The target is a response regulator receiver domain-containing protein from Halorubellaceae.

Target sequence: MSEGTNVLVVEDNTELASLYSSWLGAEWAVTSVSDGDEAVEAVTSETEIIVLDRRLPGRSGDEVLERVRADGYDCQVVIVTAVEPDFDIIEMGFDDYLVKPVDRETLNRCLERLQRRSEYDAELREYYAQVSKKAVLEARKPEPELRNSEEYRQLEERVAAQADRADSLLDELFESGSDVQLFHGLLGGHAGTAN

Starting minibinder sequence: SLLTAAERFEASIRVAKGLDFAAEELDGRYPDFSSSDKERIRIMVAKLVIARGQLYGSPGKADAADYEVLFREIDDFEAWLESK

Computed backbone of the complex, before any changes:
Amino acid sequence: MSEGTNVLVVEDNTELASLYSSWLGAEWAVTSVSDGDEAVEAVTSETEIIVLDRRLPGRSGDEVLERVRADGYDCQVVIVTAVEPDFDIIEMGFDDYLVKPVDRETLNRCLERLQRRSEYDAELREYYAQVSKKAVLEARKPEPELRNSEEYRQLEERVAAQADRADSLLDELFESGSDVQLFHGLLGGHAGTAN
Amino acid sequence: SLLTAAERFEASIRVAKGLDFAAEELDGRYPDFSSSDKERIRIMVAKLVIARGQLYGSPGKADAADYEVLFREIDDFEAWLESK
């Protein structure tokens, strides 16, 4: 399977879709579709990021997003659209919102941020899964049985290694000024502004 | 019972605020925490990340009782972290 980050661009203006693909370069595995019905058909479990315009022929971008979430896809979604955000965005399940026009730097920073967040999420999720298994065994098995289990010893080693990696990611994430926005959800810039 | 759509929205706001709180409080400070404190932080952040993913990607699996527990855990964590 491809090792690149799979990005689906949903944009009916083909010149703009080509421009986005050009700006993102070869490290992103970019596919584009030009309408909402094609977008719904193109999303798979391998889709990692969707760049989604709200105004699309056929099924609207809002409907694409609703369908993607209803089908159980948790891929990252950035809305990139000329539509100014209104209170209707409060119920939308996107991860970022960019108002057109966007430039190369803004689009690349957004996708890099979403990719790093996805990588952090995956590592933390796996760490928690292994910690939970370890806790179940510790609650149900007597200590001598745990000490004599090769499987438990291997689990301990995995948890320790994953804890070290998680700490490195959290050190980076919580370093001053650079990664705070990686945790923002639907609230985007408004959630990140000082209130 | 499962969260309603309105409850899922409110839950996603609470989860996002918990993550923002952690980021603000830990900014520049995470390496200085003890090993046991770091373990608590890792677990709580992981739970928040898992909840965020469930609320957006698997909304039909969001159980109200699980989220009630999570909200209390977030409250306890925030109070604890602020005290550090």

Every structure here is modeled, and every verdict on binding is a prediction drawn from the modeled interface rather than a measurement.

## Trial 1: positions 42 and 49

The starting design is the first parent, meaning the best binder so far. Changing R to I at position 42 and V to Y at position 49 is predicted to be very harmful. In the parent's second helix, R42 forms a salt bridge with target D167 and a hydrogen bond with target Y127, while V49 rests against target D121. Isoleucine cannot make those polar links, and tyrosine adds bulk. The variant has no reliable binding pose, and either mutation could be responsible.

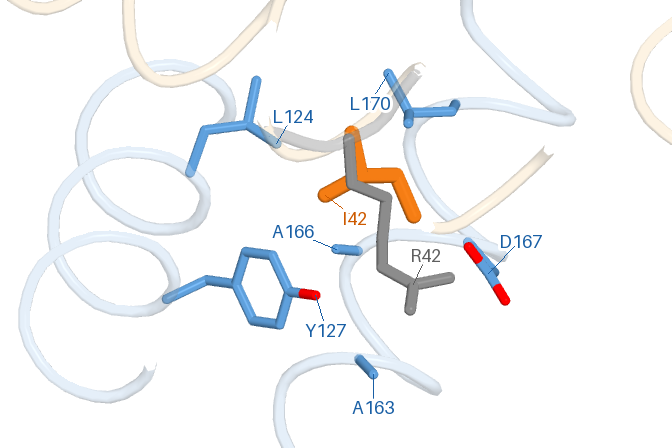
R to I at position 42, overlaid on the parent's pose near target Y127 and D167, with the old side chain gray, the new one orange and target residues blue. Throughout, dashed lines are the polar contacts of just the one model drawn; some don't hold up in repeat predictions, and the text doesn't count them.

## Trial 2: position 47

The predicted effect of K to L at position 47 is strongly negative. Binder K47, in the second helix, lies against target Y128. Leucine might seem a reasonable neighbor for an aromatic ring, yet the variant cannot be placed with confidence. Lysine's flexibility or charge may matter here.

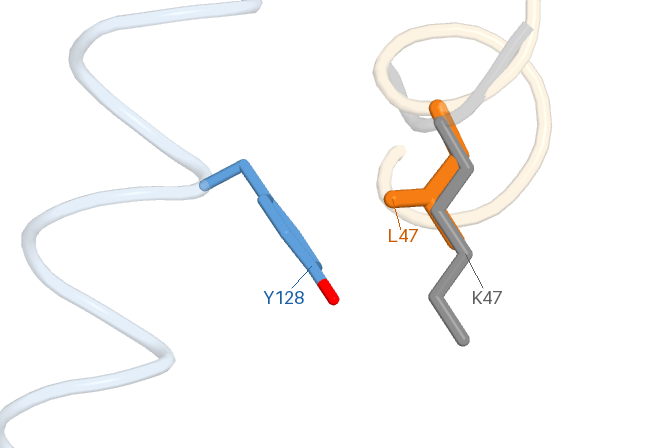
K to L at position 47, overlaid on the parent's pose beside target Y128.

## Trial 3: position 56

Changing Y to A at position 56 is predicted to be very harmful. Near the end of the second helix, binder Y56 touches target R69 and L186 and hydrogen-bonds to the L186 backbone. With alanine, no dependable pose emerges, perhaps because a lone methyl group offers too little contact.

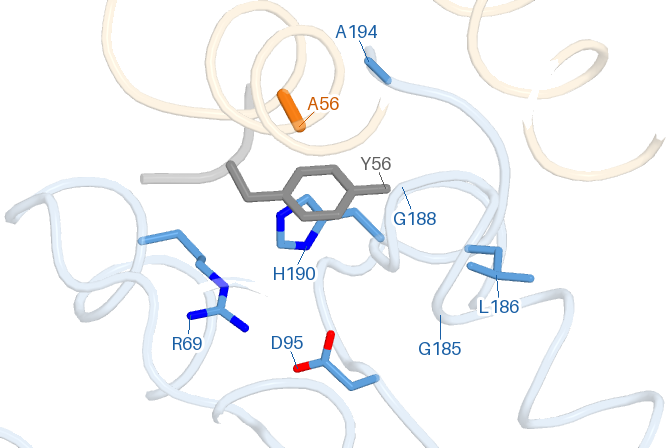
Y to A at position 56, with target R69, D95 and L186.

## Trial 4: positions 23 and 47

Together, A to V at position 23 and K to L at position 47 have a strongly negative predicted effect. In the parent, first-helix A23 meets target V180 and K47 meets target Y128, but the variant's placement is uncertain. The leucine is already damaging alone, so this says little about valine except that it provides no rescue.

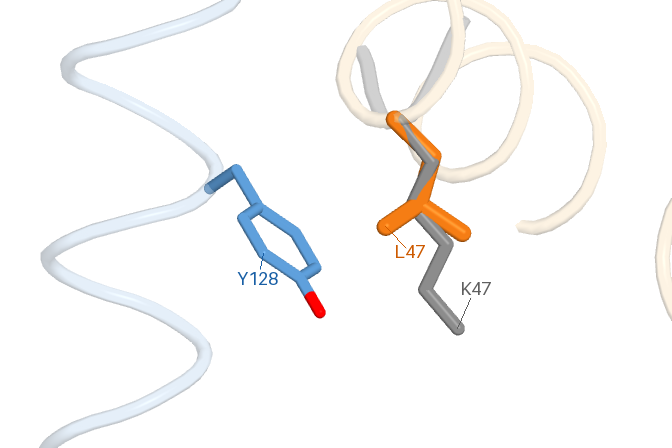
K to L at position 47 in the double mutant, overlaid on the parent's pose beside target Y128.

## Trial 5: positions 39 and 43

Pairing E to Q at position 39 with I to L at position 43 is predicted to be very harmful. Along the binder's second helix, E39 only grazes target Y127, while I43 sits against target Y128. Both mutations are conservative, yet they leave no trustworthy pose. The lost charge or the altered branching could be the cause.

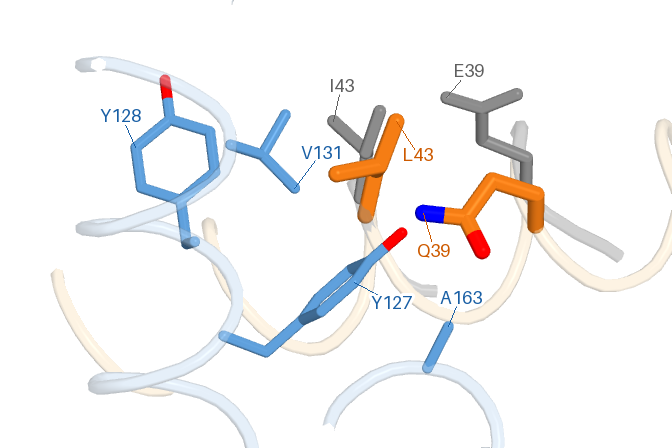
E to Q at position 39 and I to L at position 43, overlaid on the parent's pose near target Y127, Y128 and V131.

## Trial 6: position 59

For P to Y at position 59, the predicted effect is strongly negative. Binder P59 sits in a loop and hardly reaches target R69, so its contacts do not explain why the variant lacks a convincing pose. Proline restricts the backbone and may help shape this loop.

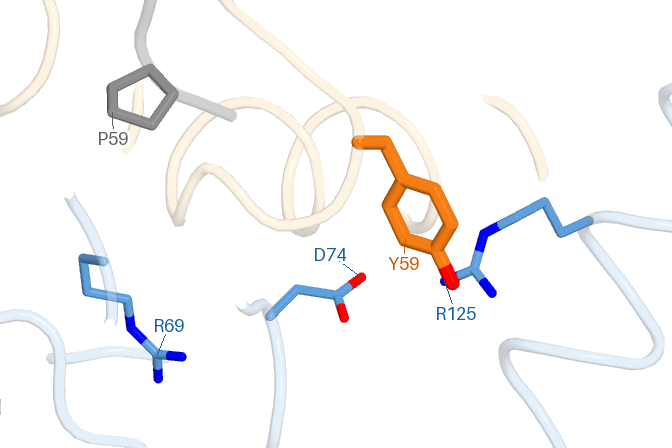
P to Y at position 59, overlaid on the parent's pose near target R69, D74 and R125.

## Trial 7: positions 12 and 27

Changing S to R at position 12 and D to K at position 27 is predicted to be helpful. In the binder's first helix, S12 only brushes target L186, whereas the longer R12 hydrogen-bonds to the backbone of target M92. Binder loop position 27 stays in light contact with target F174 and E175, where a positive charge plausibly suits the glutamate better.

Elsewhere, binder P31 gains contact with target D171, while binder D20 and A23 lose target H184 and V180, respectively. Neither mutation can take the credit alone, and both pass into the new parent.

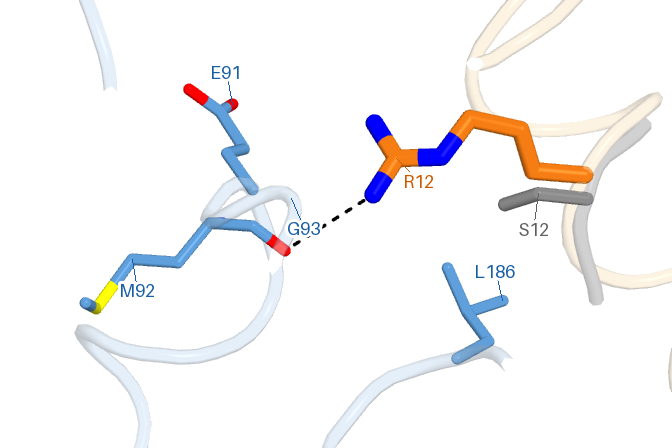
S to R at position 12, with target E91, M92, G93 and L186.

## Trial 8: position 49

The mutation V to F at position 49 is predicted to be harmful. Binder V49 touches target D121, and the larger ring also reaches target Y120, L124 and F183. However, binder R52 loses its salt bridge with D121, among other shifts. That loss may outweigh the added packing, a reason to check a mutation's neighbors too.

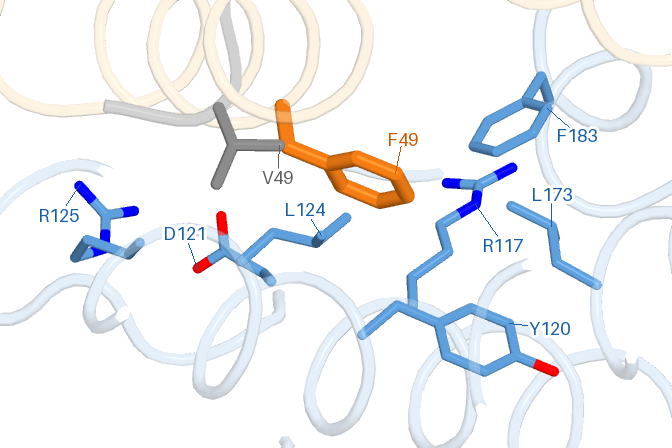
V to F at position 49, with target Y120, D121, L124 and F183.

## Trial 9: position 42

With R to W at position 42, the predicted effect is strongly negative. Besides bonding to target Y127 and D167, binder R42 lies along target A163, A166 and L170. The tryptophan variant has no reliable pose. A rigid, neutral ring probably cannot replace arginine's combination of reach and charge.

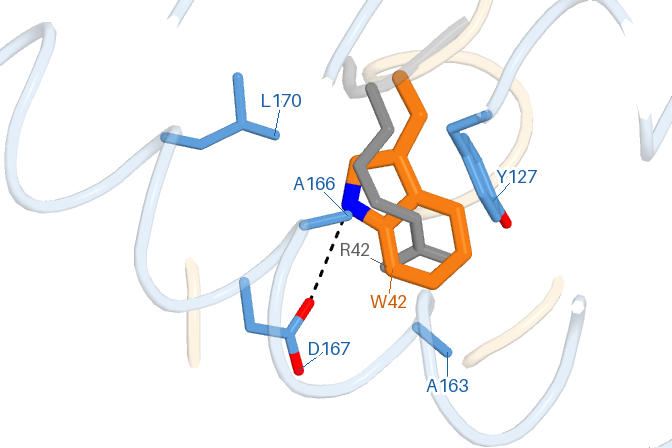
R to W at position 42, with target Y127, A163, A166, D167 and L170.

## Trial 10: position 46

Changing A to I at position 46 is predicted to be very harmful. Binder A46, midway along the second helix, nestles against target L124 and Y128. The variant cannot be confidently positioned, which suggests that a branched side chain has too little room here.

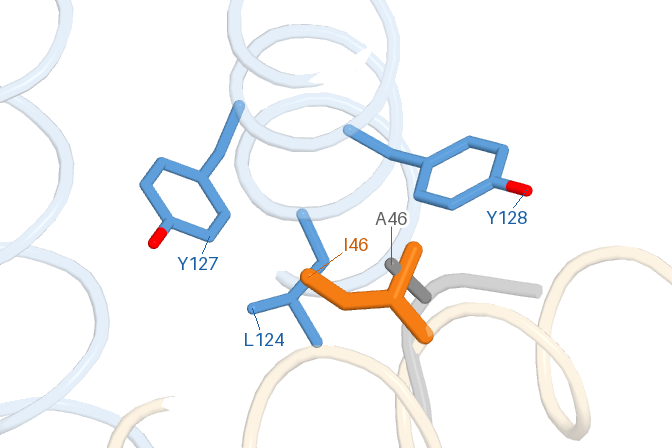
A to I at position 46, with target L124, Y127 and Y128.

## Trial 11: position 45

The mutation V to I at position 45 is predicted to be harmless, with no clear gain. Binder V45, in the second helix, contacts target L170 and F174, while isoleucine contacts target F174 and F183. Binder R12 loses its bond to target M92, and binder P31 parts from target D171. The hydrophobic patch seems to accept either side chain, and the parent keeps valine.

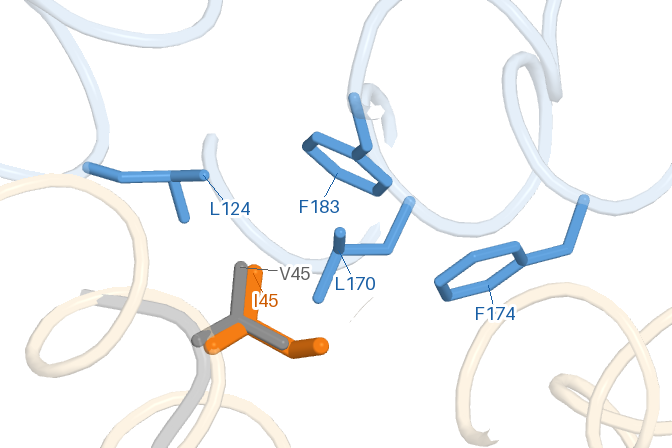
V to I at position 45, with target L124, L170, F174 and F183.

## Trial 12: position 13

The predicted effect of I to T at position 13 is neutral. Neither side chain at this first-helix position touches the target steadily, which probably explains the tolerance. Contacts shift elsewhere, including a regained hydrogen bond from binder D20 to target H184, without net benefit. The parent is unchanged.

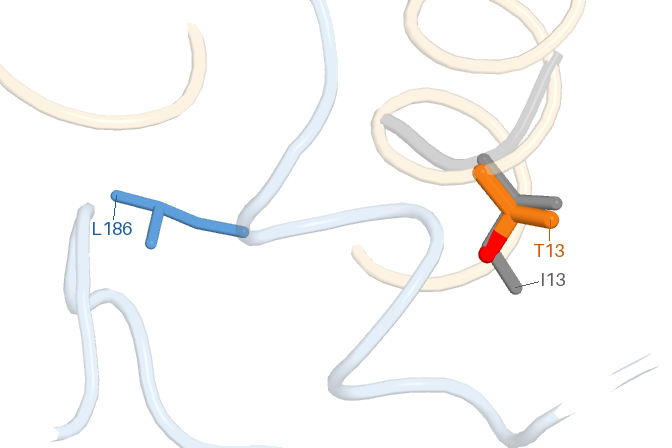
I to T at position 13, with target L186.

## Trial 13: position 57

Changing G to R at position 57 has a positive predicted effect. At the end of the binder's second helix, glycine scarcely touches target D74. Arginine forms salt bridges with target D74 and D95 and hydrogen-bonds to target Q76 and the D74 backbone. Pairing with this acidic patch apparently outweighs the nearby positive charge of target R69. This variant becomes the parent.

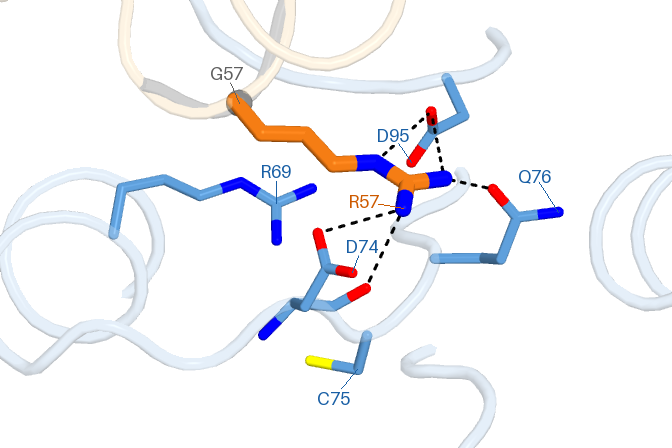
G to R at position 57, with the old binder overlaid on the new pose near target R69, D74, Q76 and D95.

## Trial 14: position 30

The mutation Y to D at position 30 is predicted to be very harmful. From the loop between the first two helices, binder Y30 hydrogen-bonds to target D167 and lies against target L170, D171 and F174. Aspartate makes no steady contact, and the pose shifts. Binder L26 loses target F174, and binder R42 loses its hydrogen bond to target Y127. Removing the ring and placing a negative charge near acidic residues probably both contribute.

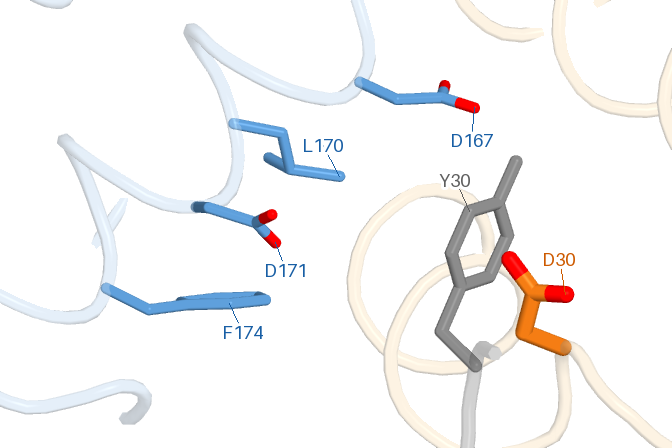
Y to D at position 30, with target D167, L170, D171 and F174.

## Trial 15: positions 19 and 57

Combining L to F at position 19 with R to K at position 57 is predicted to be harmless, though no improvement. In the first helix, binder L19 touches target F183, but phenylalanine finds no steady partner. Binder K57 keeps the hydrogen bonds to target D74 and Q76 without arginine's salt bridges. A new contact between binder K27 and target E175 may compensate, but the separate effects are unknown. Neither mutation is kept.

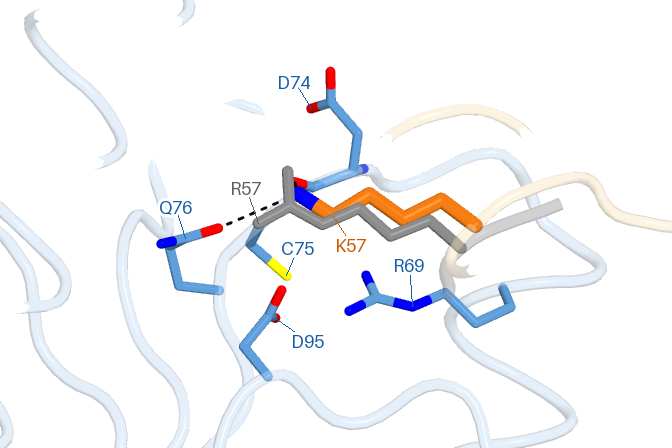
R to K at position 57, with target R69, D74, Q76 and D95.

## Trial 16: position 56

For Y to W at position 56, the predicted effect is neutral. In the current parent, Y56 rests against target F94, whereas tryptophan meets target L186. One packing contact seems to substitute for another, and the parent stays as it is.

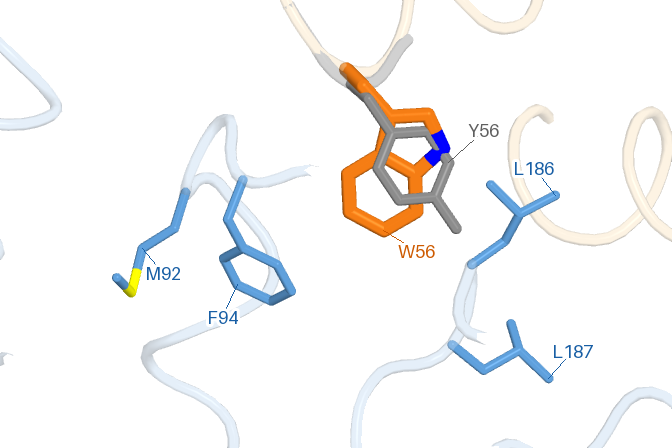
Y to W at position 56, with target M92, F94, L186 and L187.

## Trial 17: position 56

Changing Y to T at position 56 is predicted to be helpful. Threonine sits against target G93 in place of F94. Binder R12 trades a hydrogen bond to the target's I90 backbone for one to its F94 backbone, and binder F9 and R12 both gain contact with target F183.

A compact side chain may let this region settle while offering more surface than alanine. Alanine appears only in an earlier parent, however, so that comparison is tentative. Threonine is carried forward.

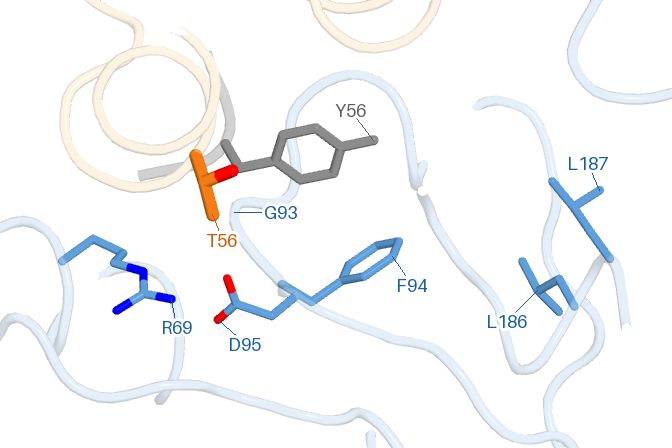
Y to T at position 56, with target R69, G93, F94 and D95.

## The best design and what the target favors

The best design comes from trial 17 and is predicted to bind far better than the start. It carries S to R at position 12, D to K at position 27, Y to T at position 56 and G to R at position 57.

Final sequence: SLLTAAERFEARIRVAKGLDFAAEELKGRYPDFSSSDKERIRIMVAKLVIARGQLTRSPGKADAADYEVLFREIDDFEAWLESK

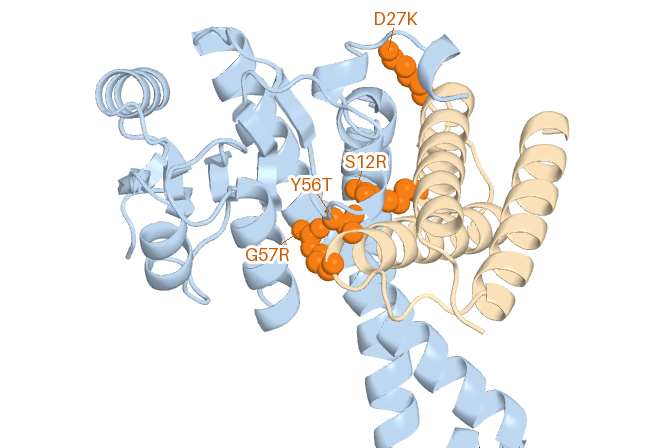
The final complex, with the target pale blue, the binder pale orange and side chains that differ from the start shown as orange spheres.

The predictions favor a binder with arginine at position 42 and tyrosine at 30, both combining packing with polar bonds around target D167. Along the second helix, they favor small alanine at 46 against target L124 and Y128, valine or isoleucine at 45 against target F174, and valine at 49 beside the salt bridge from binder R52 to target D121. Binder K47 is best retained against target Y128, as is I43, though the evidence for I43 comes from a paired mutation.

Around that center, the predictions favor arginine at binder position 57 for target D74 and D95, and threonine at 56 against target G93. Binder R12, reaching the target backbone at M92 and F94, and binder K27, beside target E175, are supported as a pair.

They disfavor bulky replacements at binder positions 46 and 49, tryptophan at 42, aspartate at 30, leucine at 47, alanine at 56 and tyrosine in place of the loop proline at 59.